# Shaping a nanobody against an Alicyclobacillus IDEAL domain

The target is an IDEAL domain-containing protein from Alicyclobacillus, or possibly one domain of it. The site is largely helical, with some loop residues, and mixes charged and nonpolar side chains.

Target sequence: MMENTSKQQPTRPPFTPGELSQMADQVVHQAVTSWYRDWLRSQIDEALDARDKVRFHELADEWNQRYAR

Starting nanobody: QVQLQESGGGTVQPGGSLKLSCSAAPEIAGSIEDMGWFRQAPGQEREFVAGIRWFRGRTYYADSVKGRFTISRDNAMNAVYLQMNSVKAEDTAVYYCAATGLVVWIEDEEGYDYWGQGTQVTVSS

Residues are numbered sequentially along each chain, not by an antibody scheme. All structures and binding effects here are computed, and none has been measured. Each candidate makes replacements in the baseline, the best design so far, and is compared with it.

## 1. Position 56

What does R56K do in CDR2?

The binder's Arg56 only grazes the target's Asp38. The predicted effect is neutral, and the baseline stays. Lysine keeps the positive charge but makes no steady contact, which suggests there is little to lose here in this design.

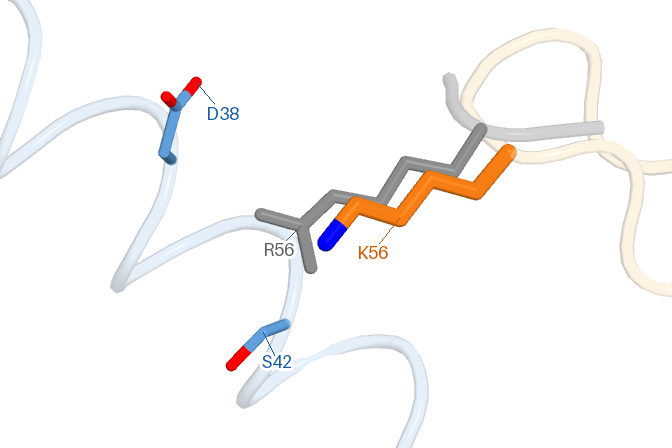
R56K near the target's Asp38 and Ser42, with the old side chain gray, the new one orange and target residues blue. The close-ups each come from a single predicted structure, whose polar contacts are dashed; only those that persist from model to model count as bonds in the text.

## 2. Positions 30 and 104

How do G30S and V104I fare together?

The binder's Gly30, in CDR1, brushes the target's Arg69, and its Val104, in CDR3, brushes the target's Phe56. The candidate comes out level in the prediction and is not kept. Ser30 has no steady partner, Ile104 remains a marginal contact, and the binder's Ile106 slips off the target's Leu48. Both replaced positions appear peripheral.

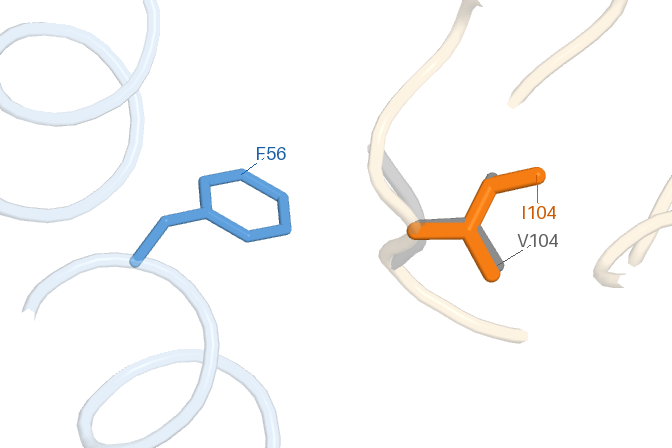
V104I beside the target's Phe56.

## 3. Positions 55, 105 and 106

What follows from F55W, W105D and I106L?

The binder's Phe55 rests against the target's Arg41, and its Ile106 against Leu48. Its Trp105 lies among the target's Leu48, Arg51, Asp52, Lys53 and Phe56. The result is a large predicted loss, and the variant cannot be placed reliably on the target. Exchanging a broad ring for a small acid is a plausible cause, though the replacements cannot be judged separately.

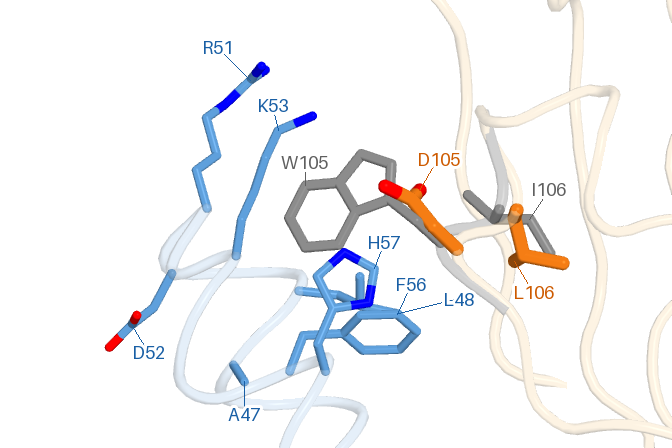
W105D and I106L, with target residues including Leu48, Arg51 and Phe56.

## 4. Positions 105 and 107

What happens with W105R and E107Y?

Next to the patch that Trp105 covers, the binder's Glu107 forms a salt bridge with the target's Arg51. This candidate comes out behind in the prediction, with no dependable binding geometry. It removes an acid and adds a positive charge near the target's Arg51 and Lys53, which may compound the removal of tryptophan.

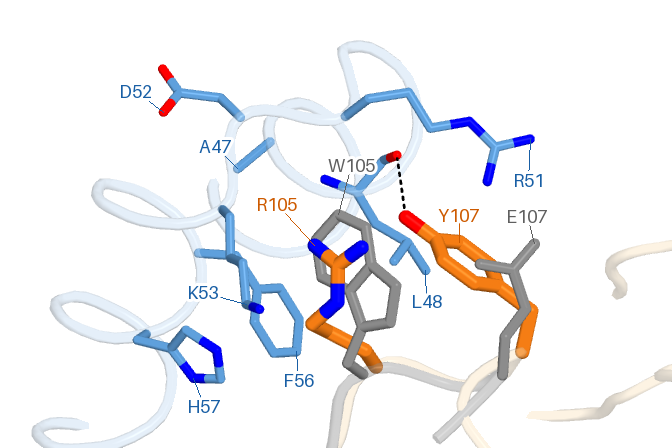
W105R and E107Y, with target residues including Arg51, Asp52 and Lys53.

## 5. Positions 55 and 103

Do F55E and V103Y change the picture?

The binder's Phe55 leans on the target's Arg41. Its Val103 touches the target's Ile44, Phe56 and Trp63 and makes a backbone hydrogen bond to Asn64. The prediction shows neither gain nor loss, so the baseline holds.

Glu55 still touches Arg41. Tyr103 gives up Phe56, keeps the other partners and hydrogen-bonds to Arg41, while the binder's Arg56 gains a hydrogen bond to the target's Asp38 backbone. Position 103 seems to have room for a larger, more polar group, although the replacements could be offsetting each other.

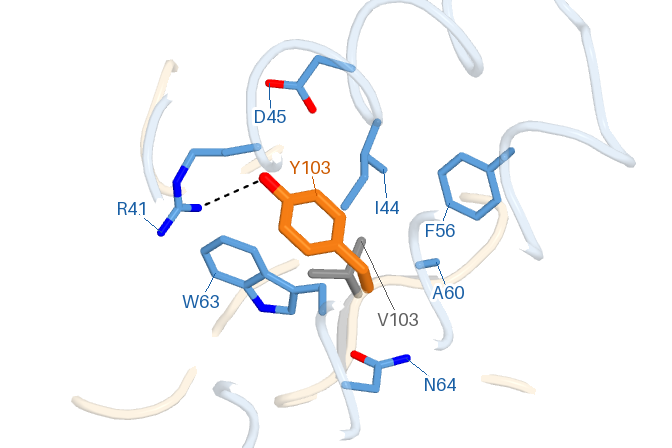
V103Y among target residues including Arg41, Ile44 and Trp63.

## 6. Position 105

What does W105F do on its own?

The binder's Trp105 spans the target from Leu48 to Phe56. The predicted effect is negative, and the model finds no convincing placement. Phenylalanine is aromatic but smaller and lacks the indole NH, so aromatic character alone is apparently not enough.

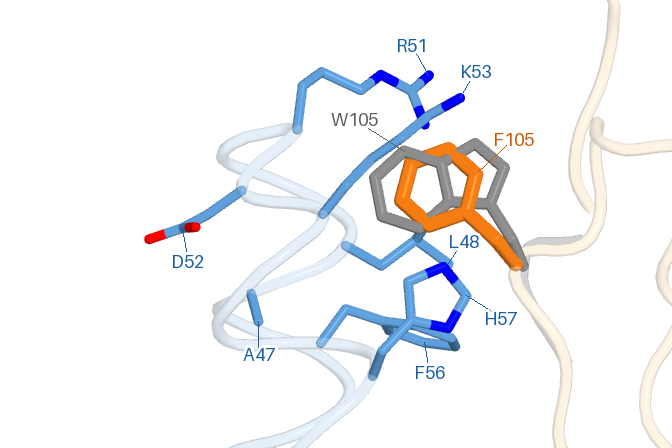
W105F, with target residues including Leu48, Lys53 and Phe56.

## 7. Position 105

And W105I?

Here the binder's tryptophan, which meets both nonpolar and charged target residues, gives way to a branched aliphatic group. This is a predicted loss, again with an uncertain binding position. Isoleucine is hydrophobic, but it probably cannot cover the surface that a flat double ring does.

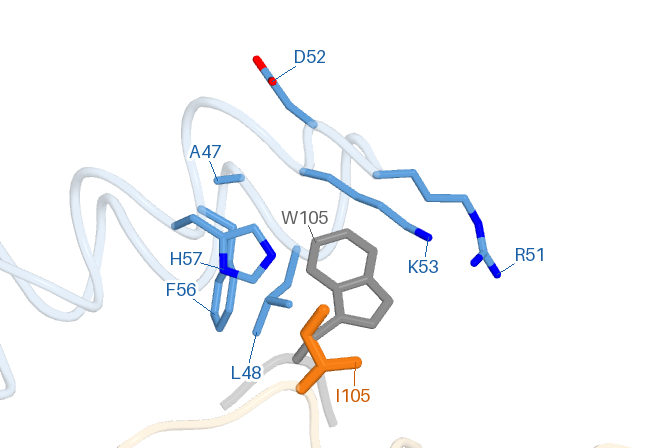
W105I, with target residues including Leu48, Arg51 and Phe56.

## 8. Positions 101 and 105

How does G101E combine with W105F?

The binder's Gly101 lightly touches the target's Ala68, while Trp105 occupies its patch around Leu48 and Phe56. The pair comes out behind in the prediction and has no trustworthy modelled complex. W105F alone does the same, so G101E offers no evident rescue, and its own effect is unknown.

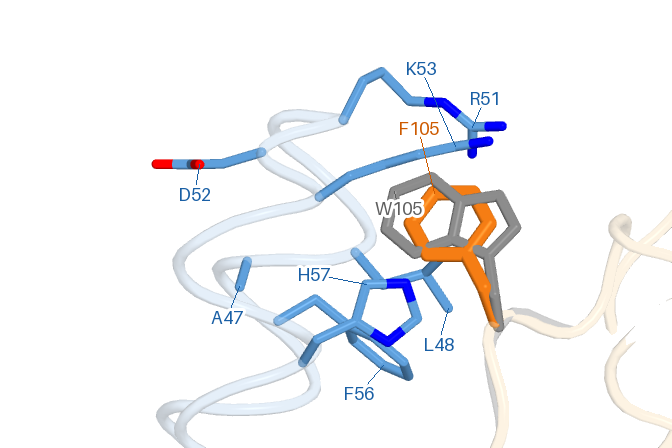
W105F, with target residues including Leu48, Asp52 and Phe56.

## 9. Position 108

What is the effect of D108Q?

The binder's Asp108, in CDR3, forms a salt bridge with the target's Lys53. The replacement brings a predicted gain and becomes the baseline.

Gln108 has no steady target contact. Elsewhere, the binder's Glu33 now touches the target's Trp63, its Tyr60 hydrogen-bonds to Asp49, and its Val103 reaches Ala60. The nanobody may settle better without the short aspartate tether, which need not mean that negative charge is unwelcome here.

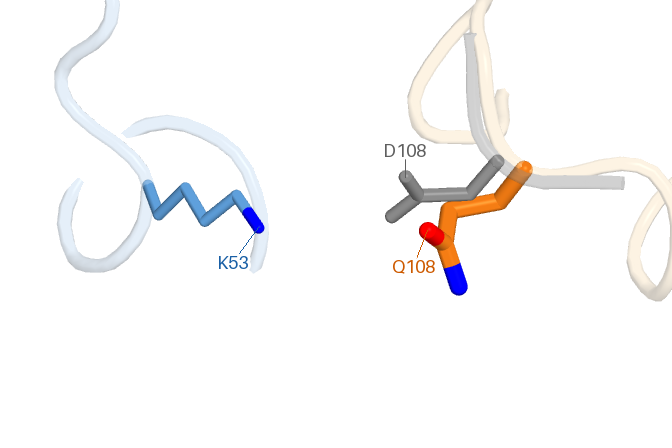
D108Q beside the target's Lys53.

## 10. Positions 55 and 101

What comes of F55Y with G101L?

The binder's Phe55 sits against the target's Arg41, and its Gly101 skims Ala68. The predicted effect is positive, and both replacements join the baseline. Tyr55 keeps a ring against Arg41, a favorable arrangement for arginine's flat, charged group, while Leu101 has no steady target contact. These contacts do not explain the gain, and neither replacement can claim it alone.

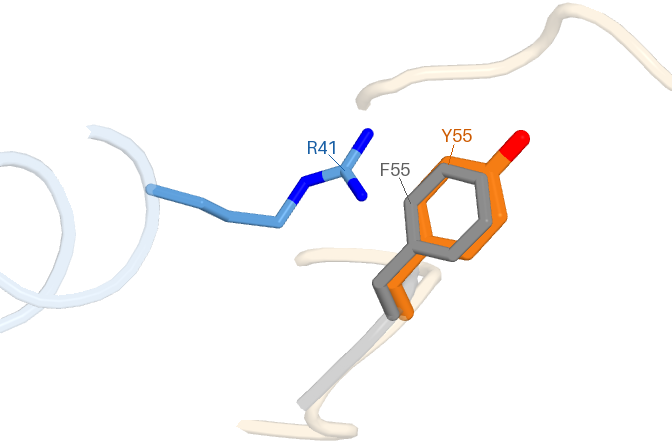
F55Y beside the target's Arg41.

## 11. Positions 31, 103 and 108

How do S31F, V103Q and Q108E fare?

The binder's Ser31 and Gln108 have no steady partners. Its Val103 touches the target's Ile44, Phe56, Ala60 and Trp63, with a backbone hydrogen bond to Asn64. This candidate comes out ahead in the prediction, and all its replacements are carried forward.

Phe31 now lies against the target's Arg69, and Gln103 keeps valine's partners except Phe56. Glu108 restores the salt bridge to the target's Lys53, perhaps with less strain than the shorter aspartate. Any of these could contribute.

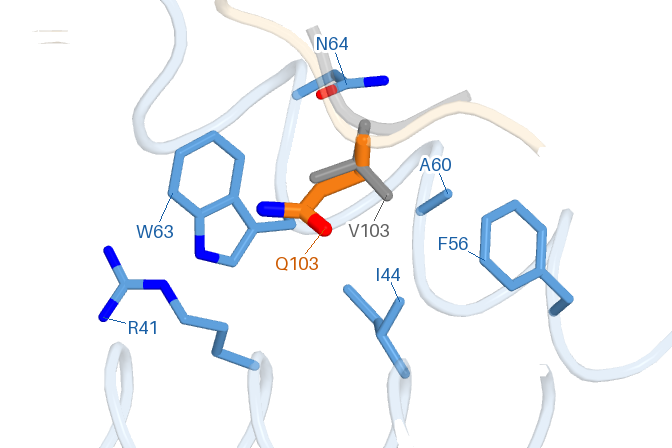
V103Q among target residues including Ile44, Ala60, Trp63 and Asn64.

## 12. Position 33

What does E33W do in CDR1?

The binder's Glu33 forms a salt bridge with the target's Arg41 and touches Trp63. The predicted loss is large. Trp33 makes no steady contact, and although the binder's Asp34 takes over the pairing with Arg41, its Arg56 loses contacts it has by now formed with the target's Ser42 and Asp45. The likely lesson is that this spot suits an acid better than a bulky ring.

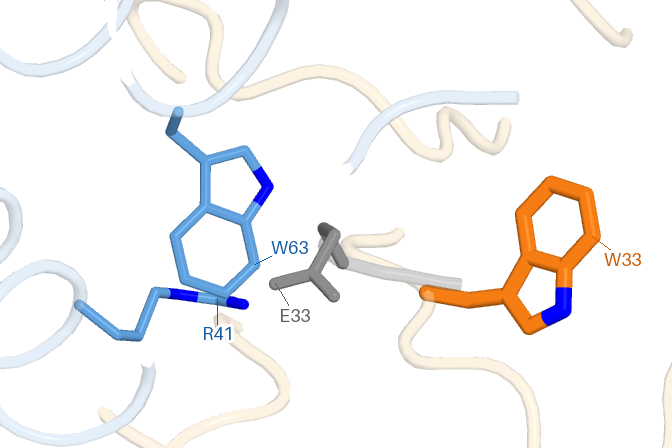
E33W near the target's Arg41 and Trp63.

## 13. Position 100

How does T100N play out in CDR3?

The binder's Thr100 has no steady contact with the target. The candidate comes out behind in the prediction. Asn100 makes no contact either, but the binder's Arg56 lets go of the target's Ser42 and Asp45, while its Tyr55 picks up Ser42 and its Leu102 picks up Ala68. The effect is presumably indirect, perhaps through loop shape.

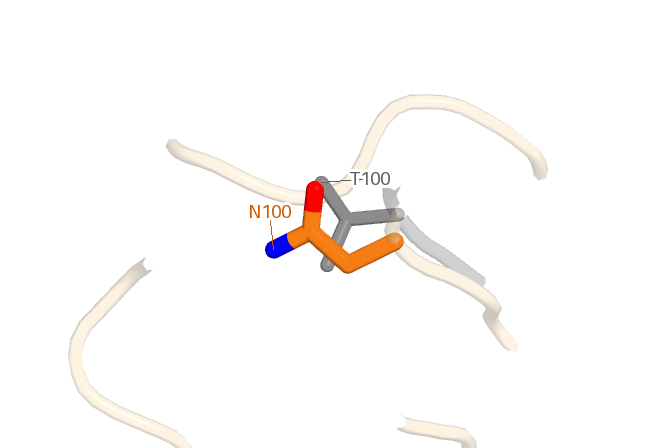
T100N, with no target residue close enough to be drawn.

## 14. Positions 55 and 104

What results from Y55S and V104S?

The binder's Tyr55 rests on the target's Arg41, and its Val104 just reaches Phe56. Together the replacements have a negative predicted effect. Ser55 touches and hydrogen-bonds to Arg41, Ser104 stays marginal, and the binder's Arg58 loses a salt bridge to the target's Glu46. The new hydrogen bond may not repay the side-chain surface given up at these positions.

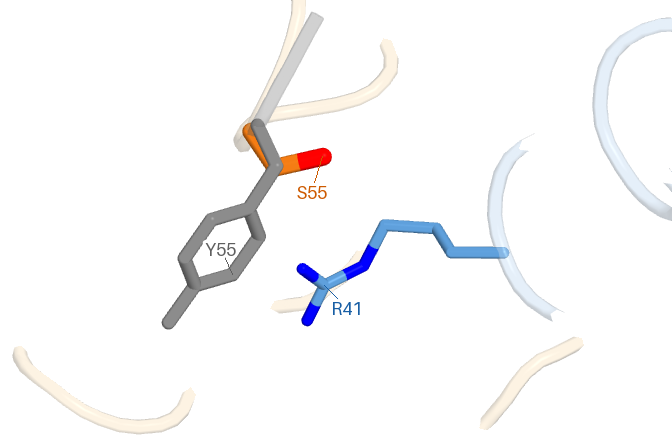
Y55S beside the target's Arg41.

## 15. Positions 31, 53 and 58

What about F31V, R53L and R58F?

The binder's Phe31 contacts the target's Arg69. Its Arg53 forms a salt bridge with the target's Asp45 and touches Leu48, while its Arg58 lies along Asp45 and bridges to Glu46 and Asp49. The candidate falls far behind in the prediction, and its placement is unresolved. Removing both arginines from an acidic helix face is the likeliest cause, though F31V may contribute.

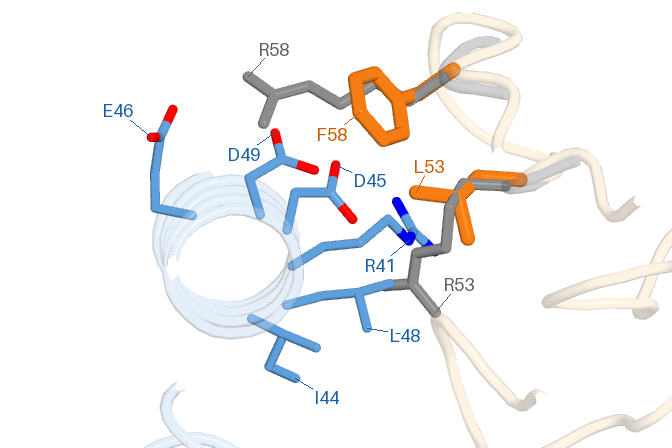
R58F and R53L laid onto the earlier design's pose, with target residues including Asp45, Glu46 and Asp49.

## 16. Positions 53 and 60

How does R53L pair with Y60E?

The binder's Arg53 bridges to the target's Asp45, and its Tyr60 hydrogen-bonds to Asp49. Both touch the target's Leu48. The predicted effect is strongly negative.

Leu53 only grazes Leu48. Glu60 gains a salt bridge to the target's Arg51, but the binder's Arg58 leaves Asp45 and moves near that same positive residue. The new ion pair apparently cannot make up for a disrupted hold on the acidic face.

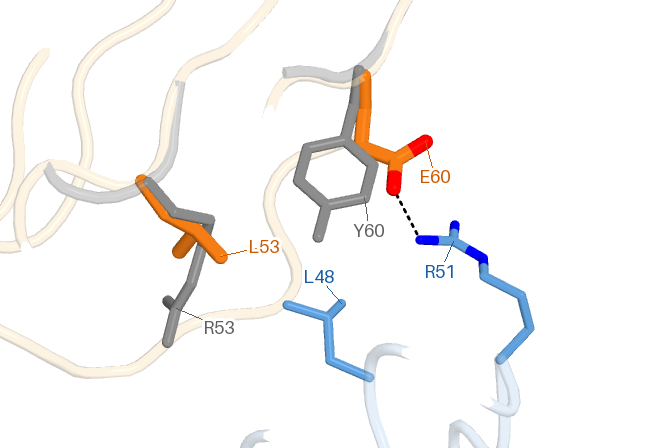
Y60E and R53L near the target's Leu48 and Arg51, with the old binder laid onto the new pose.

## 17. Positions 55 and 107

What do Y55V and E107D do?

The binder's Tyr55 lies against the target's Arg41, and its Glu107 bridges to Arg51. The outcome is a predicted loss, so the baseline stands. Val55 and Asp107 keep those same interactions, so the contacts alone do not account for it. Smaller side chains may simply make them less well.

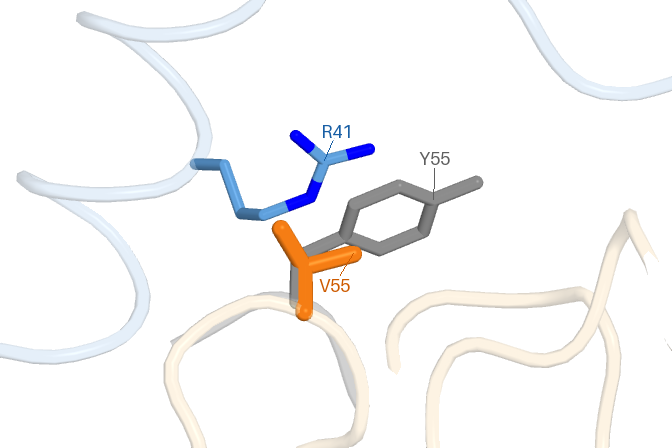
Y55V beside the target's Arg41.

## What the target wants

The best design is candidate 11, which carries S31F, F55Y, G101L, V103Q and D108E relative to the start. It comes out far ahead of the starting nanobody in the prediction, with a moderately confident modelled interface.

Final sequence: QVQLQESGGGTVQPGGSLKLSCSAAPEIAGFIEDMGWFRQAPGQEREFVAGIRWYRGRTYYADSVKGRFTISRDNAMNAVYLQMNSVKAEDTAVYYCAATLLQVWIEEEEGYDYWGQGTQVTVSS

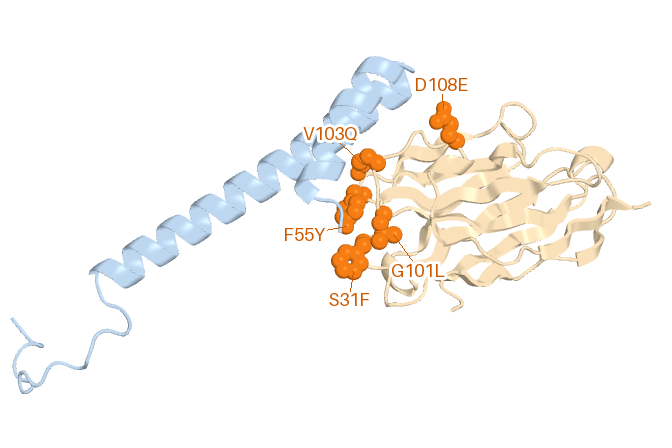
The final complex, with the target pale blue, the binder pale orange and side chains that differ from the start as orange spheres.

The predictions favor tryptophan at binder position 105, against the target's Leu48 to Phe56 patch, and an acid at binder position 33, facing Arg41. Single replacements support both choices.

Mostly from combined replacements, they also favor complementary charge: binder arginines at 53 and 58 with Tyr60 along the target's Asp45, Glu46 and Asp49, and binder glutamates at 107 and 108 opposite Arg51 and Lys53. The best design sets its Phe31 and Tyr55 rings against the target's Arg69 and Arg41, although a ring at 55 is not shown to be essential. Binder position 103 accepts varied side chains while keeping its backbone hydrogen bond to the target's Asn64.

The predictions argue against shrinking the binder's Trp105, putting tryptophan at 33, or trading the CDR2 arginines at 53 and 58 for nonpolar groups. They also advise care with residues such as the binder's Thr100, which can matter without touching the target.